Reading side-chain swaps in a minibinder against 2-keto-4-pentenoate hydratase

The target is 2-keto-4-pentenoate hydratase from Novosphingobium: MTQAPWAGPEALLAQSLAHAHATGHALGHVESEIAAALTLDQAYHVQQAVFELRGLPLAGYKLAATSLRAQEAMGLDGPLVGRITAPELVACPLAVPMDRPVYAEAELLVRIGDDLPVMSDAPSLARMAEAVDRVWLGLEICSSRFADDDLSPSGIVADNGLLNAIVTGDLLANGWSEELAEGTVVLQPEGAEPVYGAASAVMGHPLLALGWLAAWLGRRGEHLRRHQIIACGSMTGITQIASDKSVTAQFGTPDNKTAGTVMTTFAKDQMRSKA

The starting design is a 72-residue minibinder: MDEFELVRLALEVALDYMKEQGNGSGIFLEEAVLVLRKYFSDEDVERIMSTDDPDEVFERTERLIEEKEEER

Predicted starting complex, target first:
Amino acid sequence: MTQAPWAGPEALLAQSLAHAHATGHALGHVESEIAAALTLDQAYHVQQAVFELRGLPLAGYKLAATSLRAQEAMGLDGPLVGRITAPELVACPLAVPMDRPVYAEAELLVRIGDDLPVMSDAPSLARMAEAVDRVWLGLEICSSRFADDDLSPSGIVADNGLLNAIVTGDLLANGWSEELAEGTVVLQPEGAEPVYGAASAVMGHPLLALGWLAAWLGRRGEHLRRHQIIACGSMTGITQIASDKSVTAQFGTPDNKTAGTVMTTFAKDQMRSKA
Amino acid sequence: MDEFELVRLALEVALDYMKEQGNGSGIFLEEAVLVLRKYFSDEDVERIMSTDDPDEVFERTERLIEEKEEER
Repeated sequence: MTQAPWAGPEALLAQSLAHAHATGHALGHVESEIAAALTLDQAYHVQQAVFELRGLPLAGYKLAATSLRAQEAMGLDGPLVGRITAPELVACPLAVPMDRPVYAEAELLVRIGDDLPVMSDAPSLARMAEAVDRVWLGLEICSSRFADDDLSPSGIVADNGLLNAIVTGDLLANGWSEELAEGTVVLQPEGAEPVYGAASAVMGHPLLALGWLAAWLGRRGEHLRRHQIIACGSMTGITQIASDKSVTAQFGTPDNKTAGTVMTTFAKDQMRSKA
Repeated sequence: MDEFELVRLALEVALDYMKEQGNGSGIFLEEAVLVLRKYFSDEDVERIMSTDDPDEVFERTERLIEEKEEER
């Protein structure tokens, strides 16, 4: 963070977003207008300030807008980045906002096996494959912290890529295997039509998204670190779900050697009940 | 993902983050309490968290998980 004075709109927005993360209270039109007026660089400064205010351990990153179509529609040169904190890695049931839309996305989750060096250019697919020591199927649960659901790229970034939770499902592999890039997924909201997706929906190859992230971090003087979890991008696009019904995703590779499932449900009560 | 594996994952990344940042143990200990209370009894959590040493918290958690897996 490079600015000393925190009385301006960015500082107010960061404090409001941190409060929204903690309470589930949606922000109004004034805050969404502030967010929409930011450059992407300013929006990432807000995201970092919100992360610092929340005071939670960094667990990794999530990527939004990983399809070429989404990037073109938004005028982007690549994905948008959000930060995953450790408490956002979850099992069921979830507590989600009841007064705003909730979305689910099926994604590959990769874990970094060892620290990577600072990289200013995207590494080869082979280099990124070597960096991955685990792959899971996951569900990303998203909801805007702005009551206004029409978000600009800067609003999405300021709102941490809309991240609410990463549901970790079945382990797919101990390391990267080439077949994963050819996998397909079915997202099944209870009582609704299935949504079909593919690993290739993520920039053509999920490791291209991972490599892009490595370079993006490197241009900021940072690097992917051991044990960080990366949600590589939606295989299914964004799908609105009902907050009182289950959601399942099923992934498989064409050779039928790799398959896995992830499911989540949503709590009406707090996650405080003990079993 | 098995809930014991989720606990390991969350605590490993939190411990690495604490050590990487050079911060004190407070952030890790707060996270550990939150994670452990989701899946273990209050008595087990109290036993694990009776130390301020993050490495010992992780080690005690591993021992408890091993005990629970043997009982299943």

The site includes two largely nonpolar stretches of the target, Leu56 to Ala59 and Ala86 to Ala91, along with strand residues such as Trp136, Thr168 and Ile229 and the charged Arg111, Arg225 and Arg226. The binder meets it with its N-terminus and first two helices. All structures and binding outcomes here are computed predictions, not laboratory measurements.

Each variant is made from and compared with the working design, the best so far.

Problem: Binder Tyr17 rests against target Phe51, Pro57 and Leu58, while binder Phe40, in a loop, grazes target Lys274. What does Y17W+F40Y do?

Solution: Predicted affinity is far lower, and the pair is dropped. The variant cannot be placed reliably on the target. The larger indole may fit poorly in the tyrosine's space, but neither swap is tested alone.

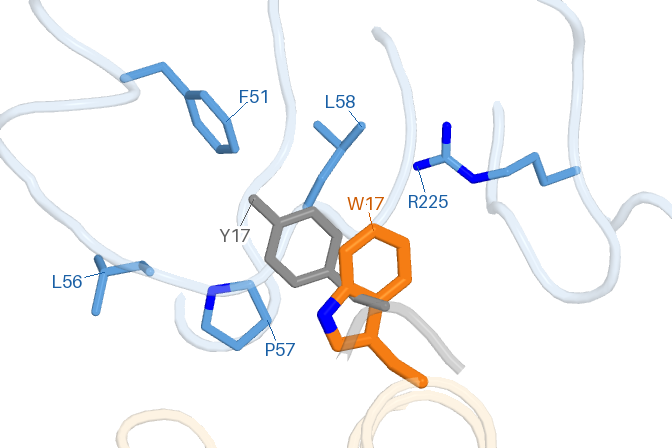
Y17W is overlaid on the earlier pose, with the old side chain gray, the new one orange, and target residues including Phe51, Pro57 and Leu58 blue. Here and below, any dashes link polar atoms that lie close in one sampled model; some don't hold up in repeat predictions, and the text doesn't count them.

Problem: Binder Val35, in helix 2, has no stable contact with the target. How does V35I fare?

Solution: It ranks about level and is not kept. Ile35 only brushes target Ala86, so the extra carbon probably buries little surface. Binder Lys38 and Tyr39 gain hydrogen bonds to the target backbone, while binder Glu31 leaves target Ala86.

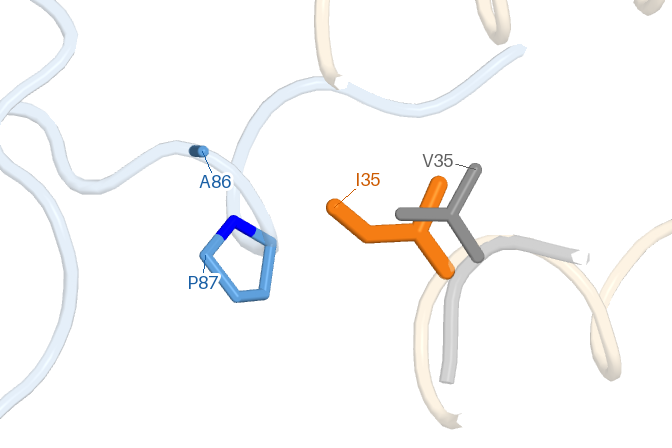
V35I is shown with target Ala86 and Pro87.

Problem: Binder Leu6, in helix 1, lies against target Leu89, Val90 and Ala91. Binder Glu30, in helix 2, has no lasting partner. What follows from L6V+E30K?

Solution: Predicted affinity is higher, and this becomes the working design. Val6 retains target Val90 and Ala91, while Lys30 lies along target Leu56 and hydrogen bonds to the backbone of Arg54. Binder Lys38 also bonds to the backbone of target Pro87. Lysine's long stem and donor tip plausibly suit a nonpolar surface beside a carbonyl, though the swaps share the credit.

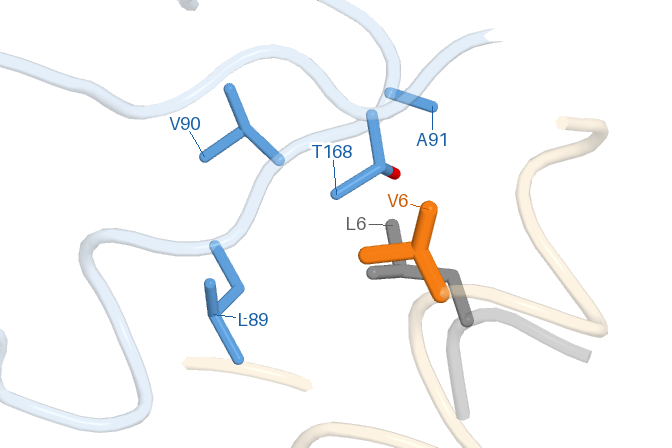
L6V is shown with target Leu89, Val90, Ala91 and Thr168.

Problem: Binder Glu3 skims target Ala91, binder Ile27 in helix 2 covers target Leu56 and Pro57, and binder Phe40 has no regular contact. Where does E3Y+I27M+F40E rank?

Solution: It ranks far lower and is set aside. Tyr3 still only skims target Ala91, and neither Met27 nor Glu40 holds a contact. Binder Lys30 loses target Arg54 and Leu56. Loosening helix 2 from this part of the site may be the cost, but no single swap can be blamed.

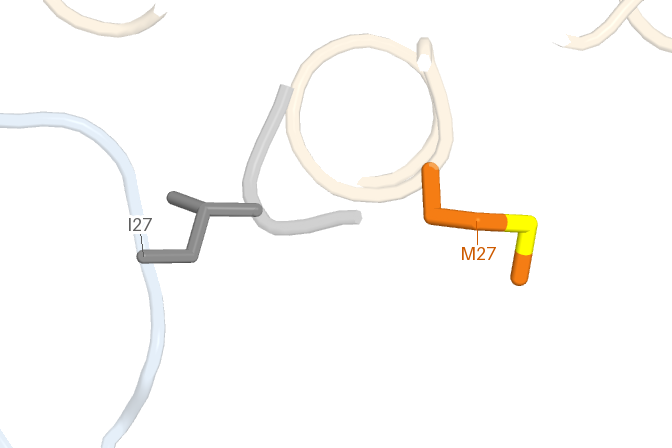
I27M is shown with the old binder overlaid on the new pose and no target residue near enough to draw.

Problem: In the current working design, binder Val35 touches target Pro87. What does V35I do in this setting?

Solution: Predicted affinity is essentially unchanged, so valine stays. Ile35 makes no consistent contact, and binder Leu9 loses target Leu89 and Ile229. These losses do not explain the level result.

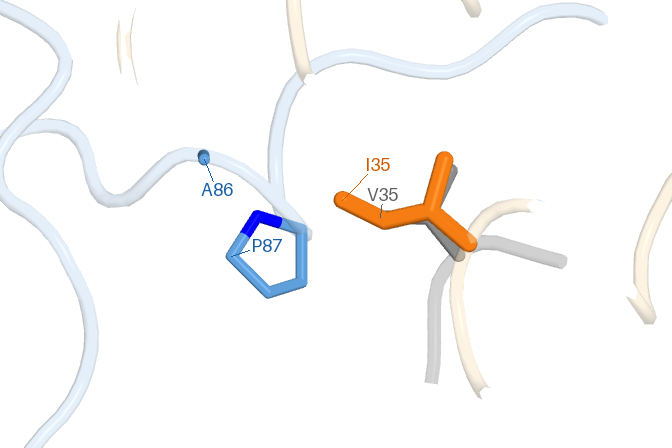
V35I appears beside target Ala86 and Pro87.

Problem: Along binder helix 1, Leu9 nestles against target Leu89, Trp136 and Ile229. Binder Tyr17 meets target Phe51, Pro57 and Leu58, and binder Glu20 forms a salt bridge with target Arg225. What is expected of L9V+Y17R+E20D?

Solution: The set is expected to hurt greatly and is discarded. No dependable bound structure emerges. Shortening two contacting side chains while putting a charge on a nonpolar patch offers several possible causes.

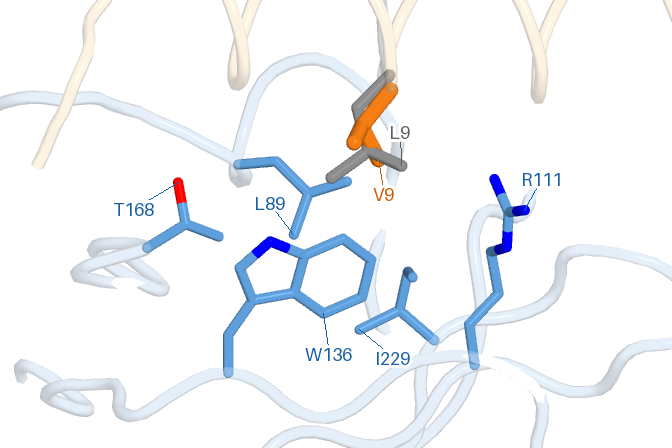
L9V is shown with target residues including Leu89, Trp136 and Ile229.

Problem: Binder Glu31, in helix 2, sits against target Pro57, Ala86 and Pro87. How does E31D compare?

Solution: It ranks higher and is carried forward. Asp31 keeps both target prolines and gives up Ala86. Since the charge is unchanged, a shorter side chain probably fits this nonpolar spot more comfortably.

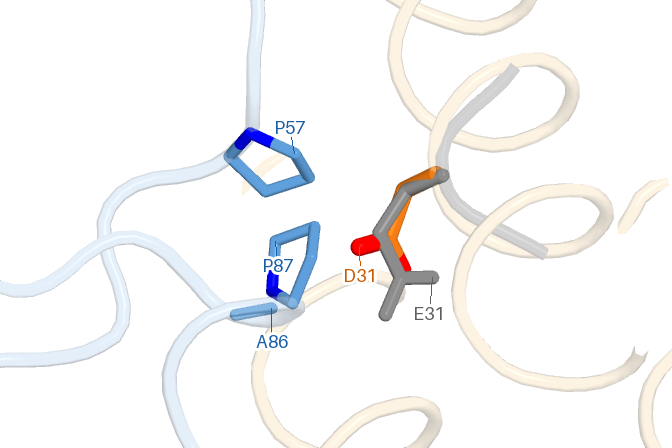
E31D is shown with target Pro57, Ala86 and Pro87.

Problem: Binder Met1 touches target Trp136 and pairs backbone to backbone with Gly169. Binder Ala10 meets target Ala86, and binder Tyr17 covers target Phe51, Pro57 and Leu58. What comes of M1H+A10W+Y17I?

Solution: Predicted affinity is much lower, and the working design stands. The variant's placement is too uncertain to read contacts from. Crowding by tryptophan, a more polar first residue or loss of the tyrosine ring could each contribute.

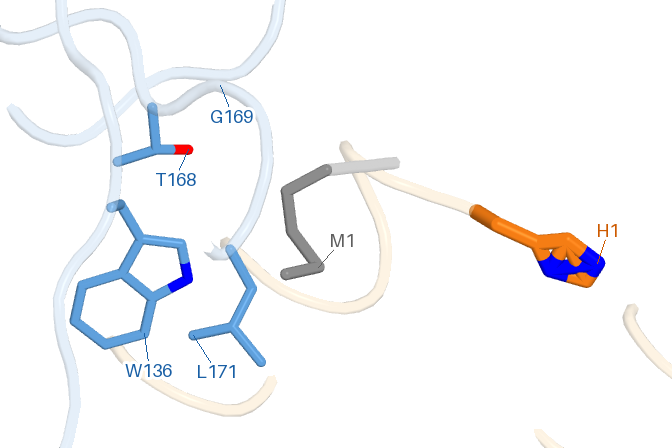
M1H is overlaid on the earlier pose near target Trp136, Thr168 and Gly169.

Problem: Binder Val33, in helix 2, does not steadily engage the target. Does V33E matter?

Solution: It is predicted to be harmless, without a clear gain, and is not adopted. Glu33 also finds no target partner, which probably explains why the added charge is tolerated.

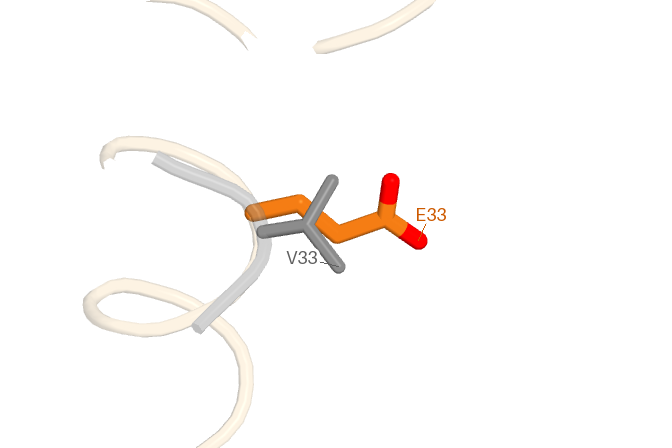
V33E is shown with no target residue within drawing range.

Problem: Binder Val6 contacts target Val90 and Ala91, binder Tyr17 contacts target Phe51, Pro57 and Leu58, and binder Lys38 hydrogen bonds to the backbone of target Pro87. How does V6F+Y17M+K38F rank?

Solution: It ranks far lower and is left behind, with no trustworthy pose to inspect. Phenylalanine cannot supply lysine's side-chain hydrogen bond, but added bulk at position 6 or the missing ring at 17 may matter as much.

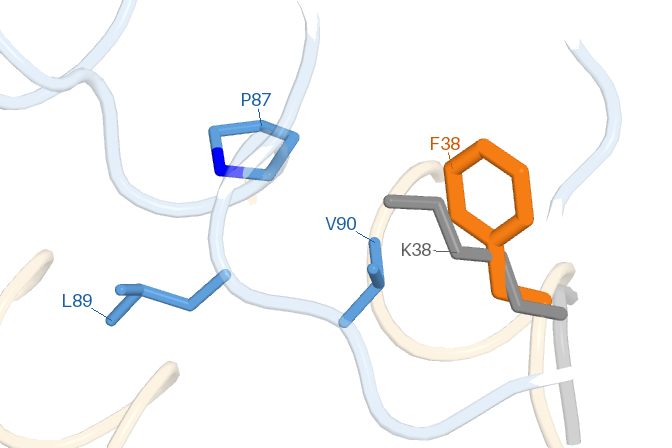
K38F is overlaid on the earlier pose near target Pro87, Leu89 and Val90.

Problem: Binder Asp31 touches target Pro57 and Pro87. Binder Arg37, in helix 2, and Ile48, in helix 3, have no persistent target contact. What does D31A+R37K+I48V do?

Solution: The combination is predicted to be helpful and becomes the working design. Ala31 keeps both prolines, while Lys37 and Val48 stay off the interface. Removing a carboxylate from a nonpolar contact, where shedding water is costly, is the likeliest reason, although D31A is not isolated.

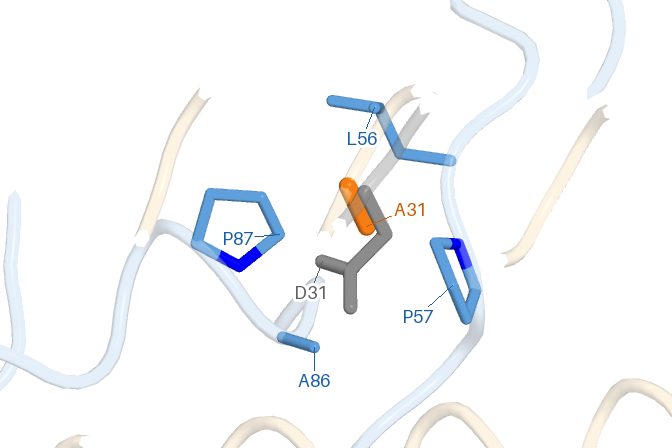
D31A is shown with target Leu56, Pro57, Ala86 and Pro87.

Problem: Binder Val13, in helix 1, rests on target Ala59. Binder Glu20 pairs with target Arg225 but also lies near the like-charged Asp115. What is the effect of V13I+E20D?

Solution: Predicted affinity hardly moves, and neither swap is kept. Ile13 still meets target Ala59, Asp20 loses its contacts, and binder Glu12 loses its salt bridge to target Arg111. These bridges may contribute little, or the larger isoleucine may offset their loss.

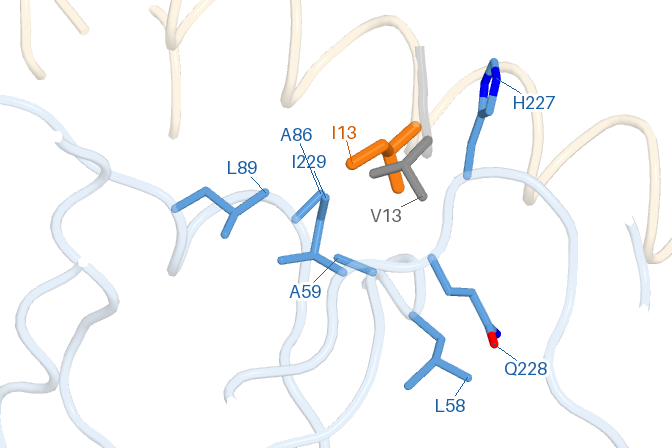
V13I is shown among target residues including Ala59, Leu89 and Ile229.

Problem: Binder Val6 lies against target Val90 and Ala91, and binder Ile27 against target Gly55, Leu56 and Pro57. Where does V6A+I27E land?

Solution: It ranks about the same, leaving the working design in place. Both new residues keep those partners. A small side chain seems sufficient at position 6, and glutamate's methylene groups may stand in for isoleucine while its charge stays in water.

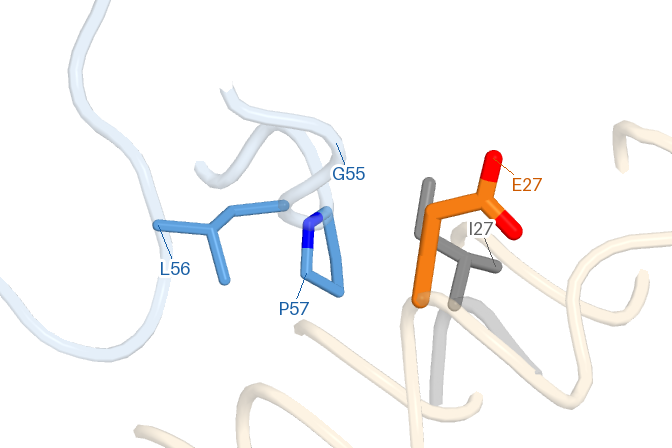
I27E is shown with target Gly55, Leu56 and Pro57.

Problem: Binder Glu3 lightly touches target Ala91, and binder Tyr17 now rests on target Pro57 and Leu58. What is predicted for E3W+Y17M?

Solution: The pair is predicted to be very harmful and is not kept. Trp3 remains marginal, while Met17 meets target Leu58 and Arg225 but leaves Pro57. Binder Met1 loses its backbone bond to target Thr168, and binder Leu9 loses target Leu89. Removing the ring may unsettle helix 1, though the tryptophan could contribute.

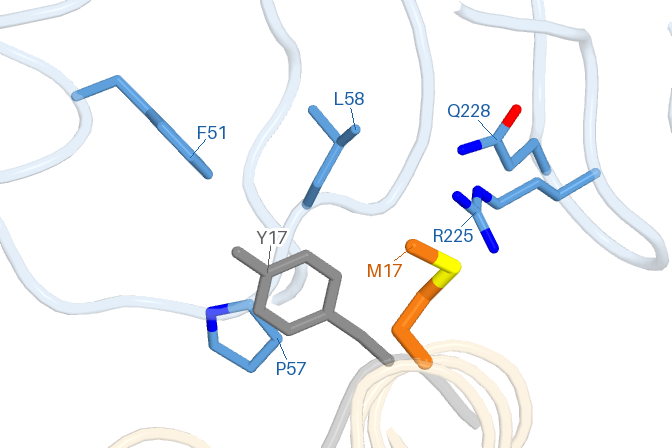
Y17M is shown with target residues including Pro57, Leu58 and Arg225.

The best design overall carries L6V+E30K+E31A+R37K+I48V relative to the start. It ranks far higher than the start, and its interface is predicted with confidence.

Its sequence is: MDEFEVVRLALEVALDYMKEQGNGSGIFLKAAVLVLKKYFSDEDVERVMSTDDPDEVFERTERLIEEKEEER

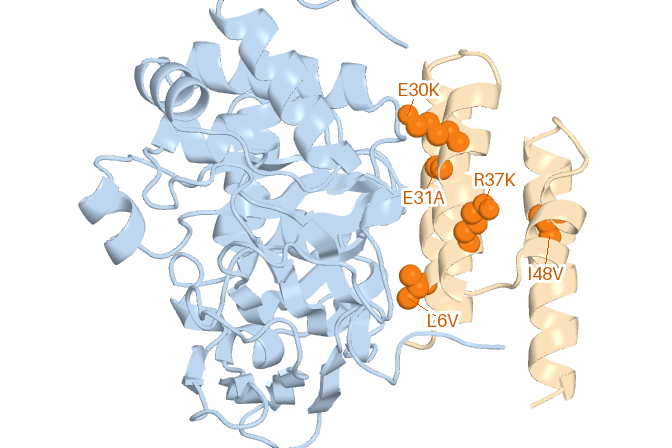
The final complex is shown with the target pale blue, the binder pale orange and the side chains that differ from the start as orange spheres.

The predictions favor a nonpolar face on binder helix 1, with Leu9 against target Leu89, Trp136 and Ile229, and binder Ala10, Val13 and Ala14 alongside. They favor keeping binder Tyr17 over target Pro57 and Leu58: every variant replacing it ranks far lower, although each carries other swaps. Binder Met1 adds backbone pairing with target Thr168 and Gly169. Binder Glu12, Asp16 and Glu20 meet target Arg111, His227 and Arg225 respectively, though the salt bridges appear negotiable.

On binder helix 2, the predictions favor a small, preferably uncharged residue at 31 against target Pro57 and Pro87, and lysines at 30 and 38 that reach the target backbone. Binder position 6 accepts valine or alanine, and 27 accepts isoleucine or glutamate lying along the target loop. Little is expected from V33E or V35I. They argue against combinations that remove the tyrosine at 17, add large rings at 6 or 10, or pull positions 27 and 30 away from the target stretch from Arg54 to Pro57.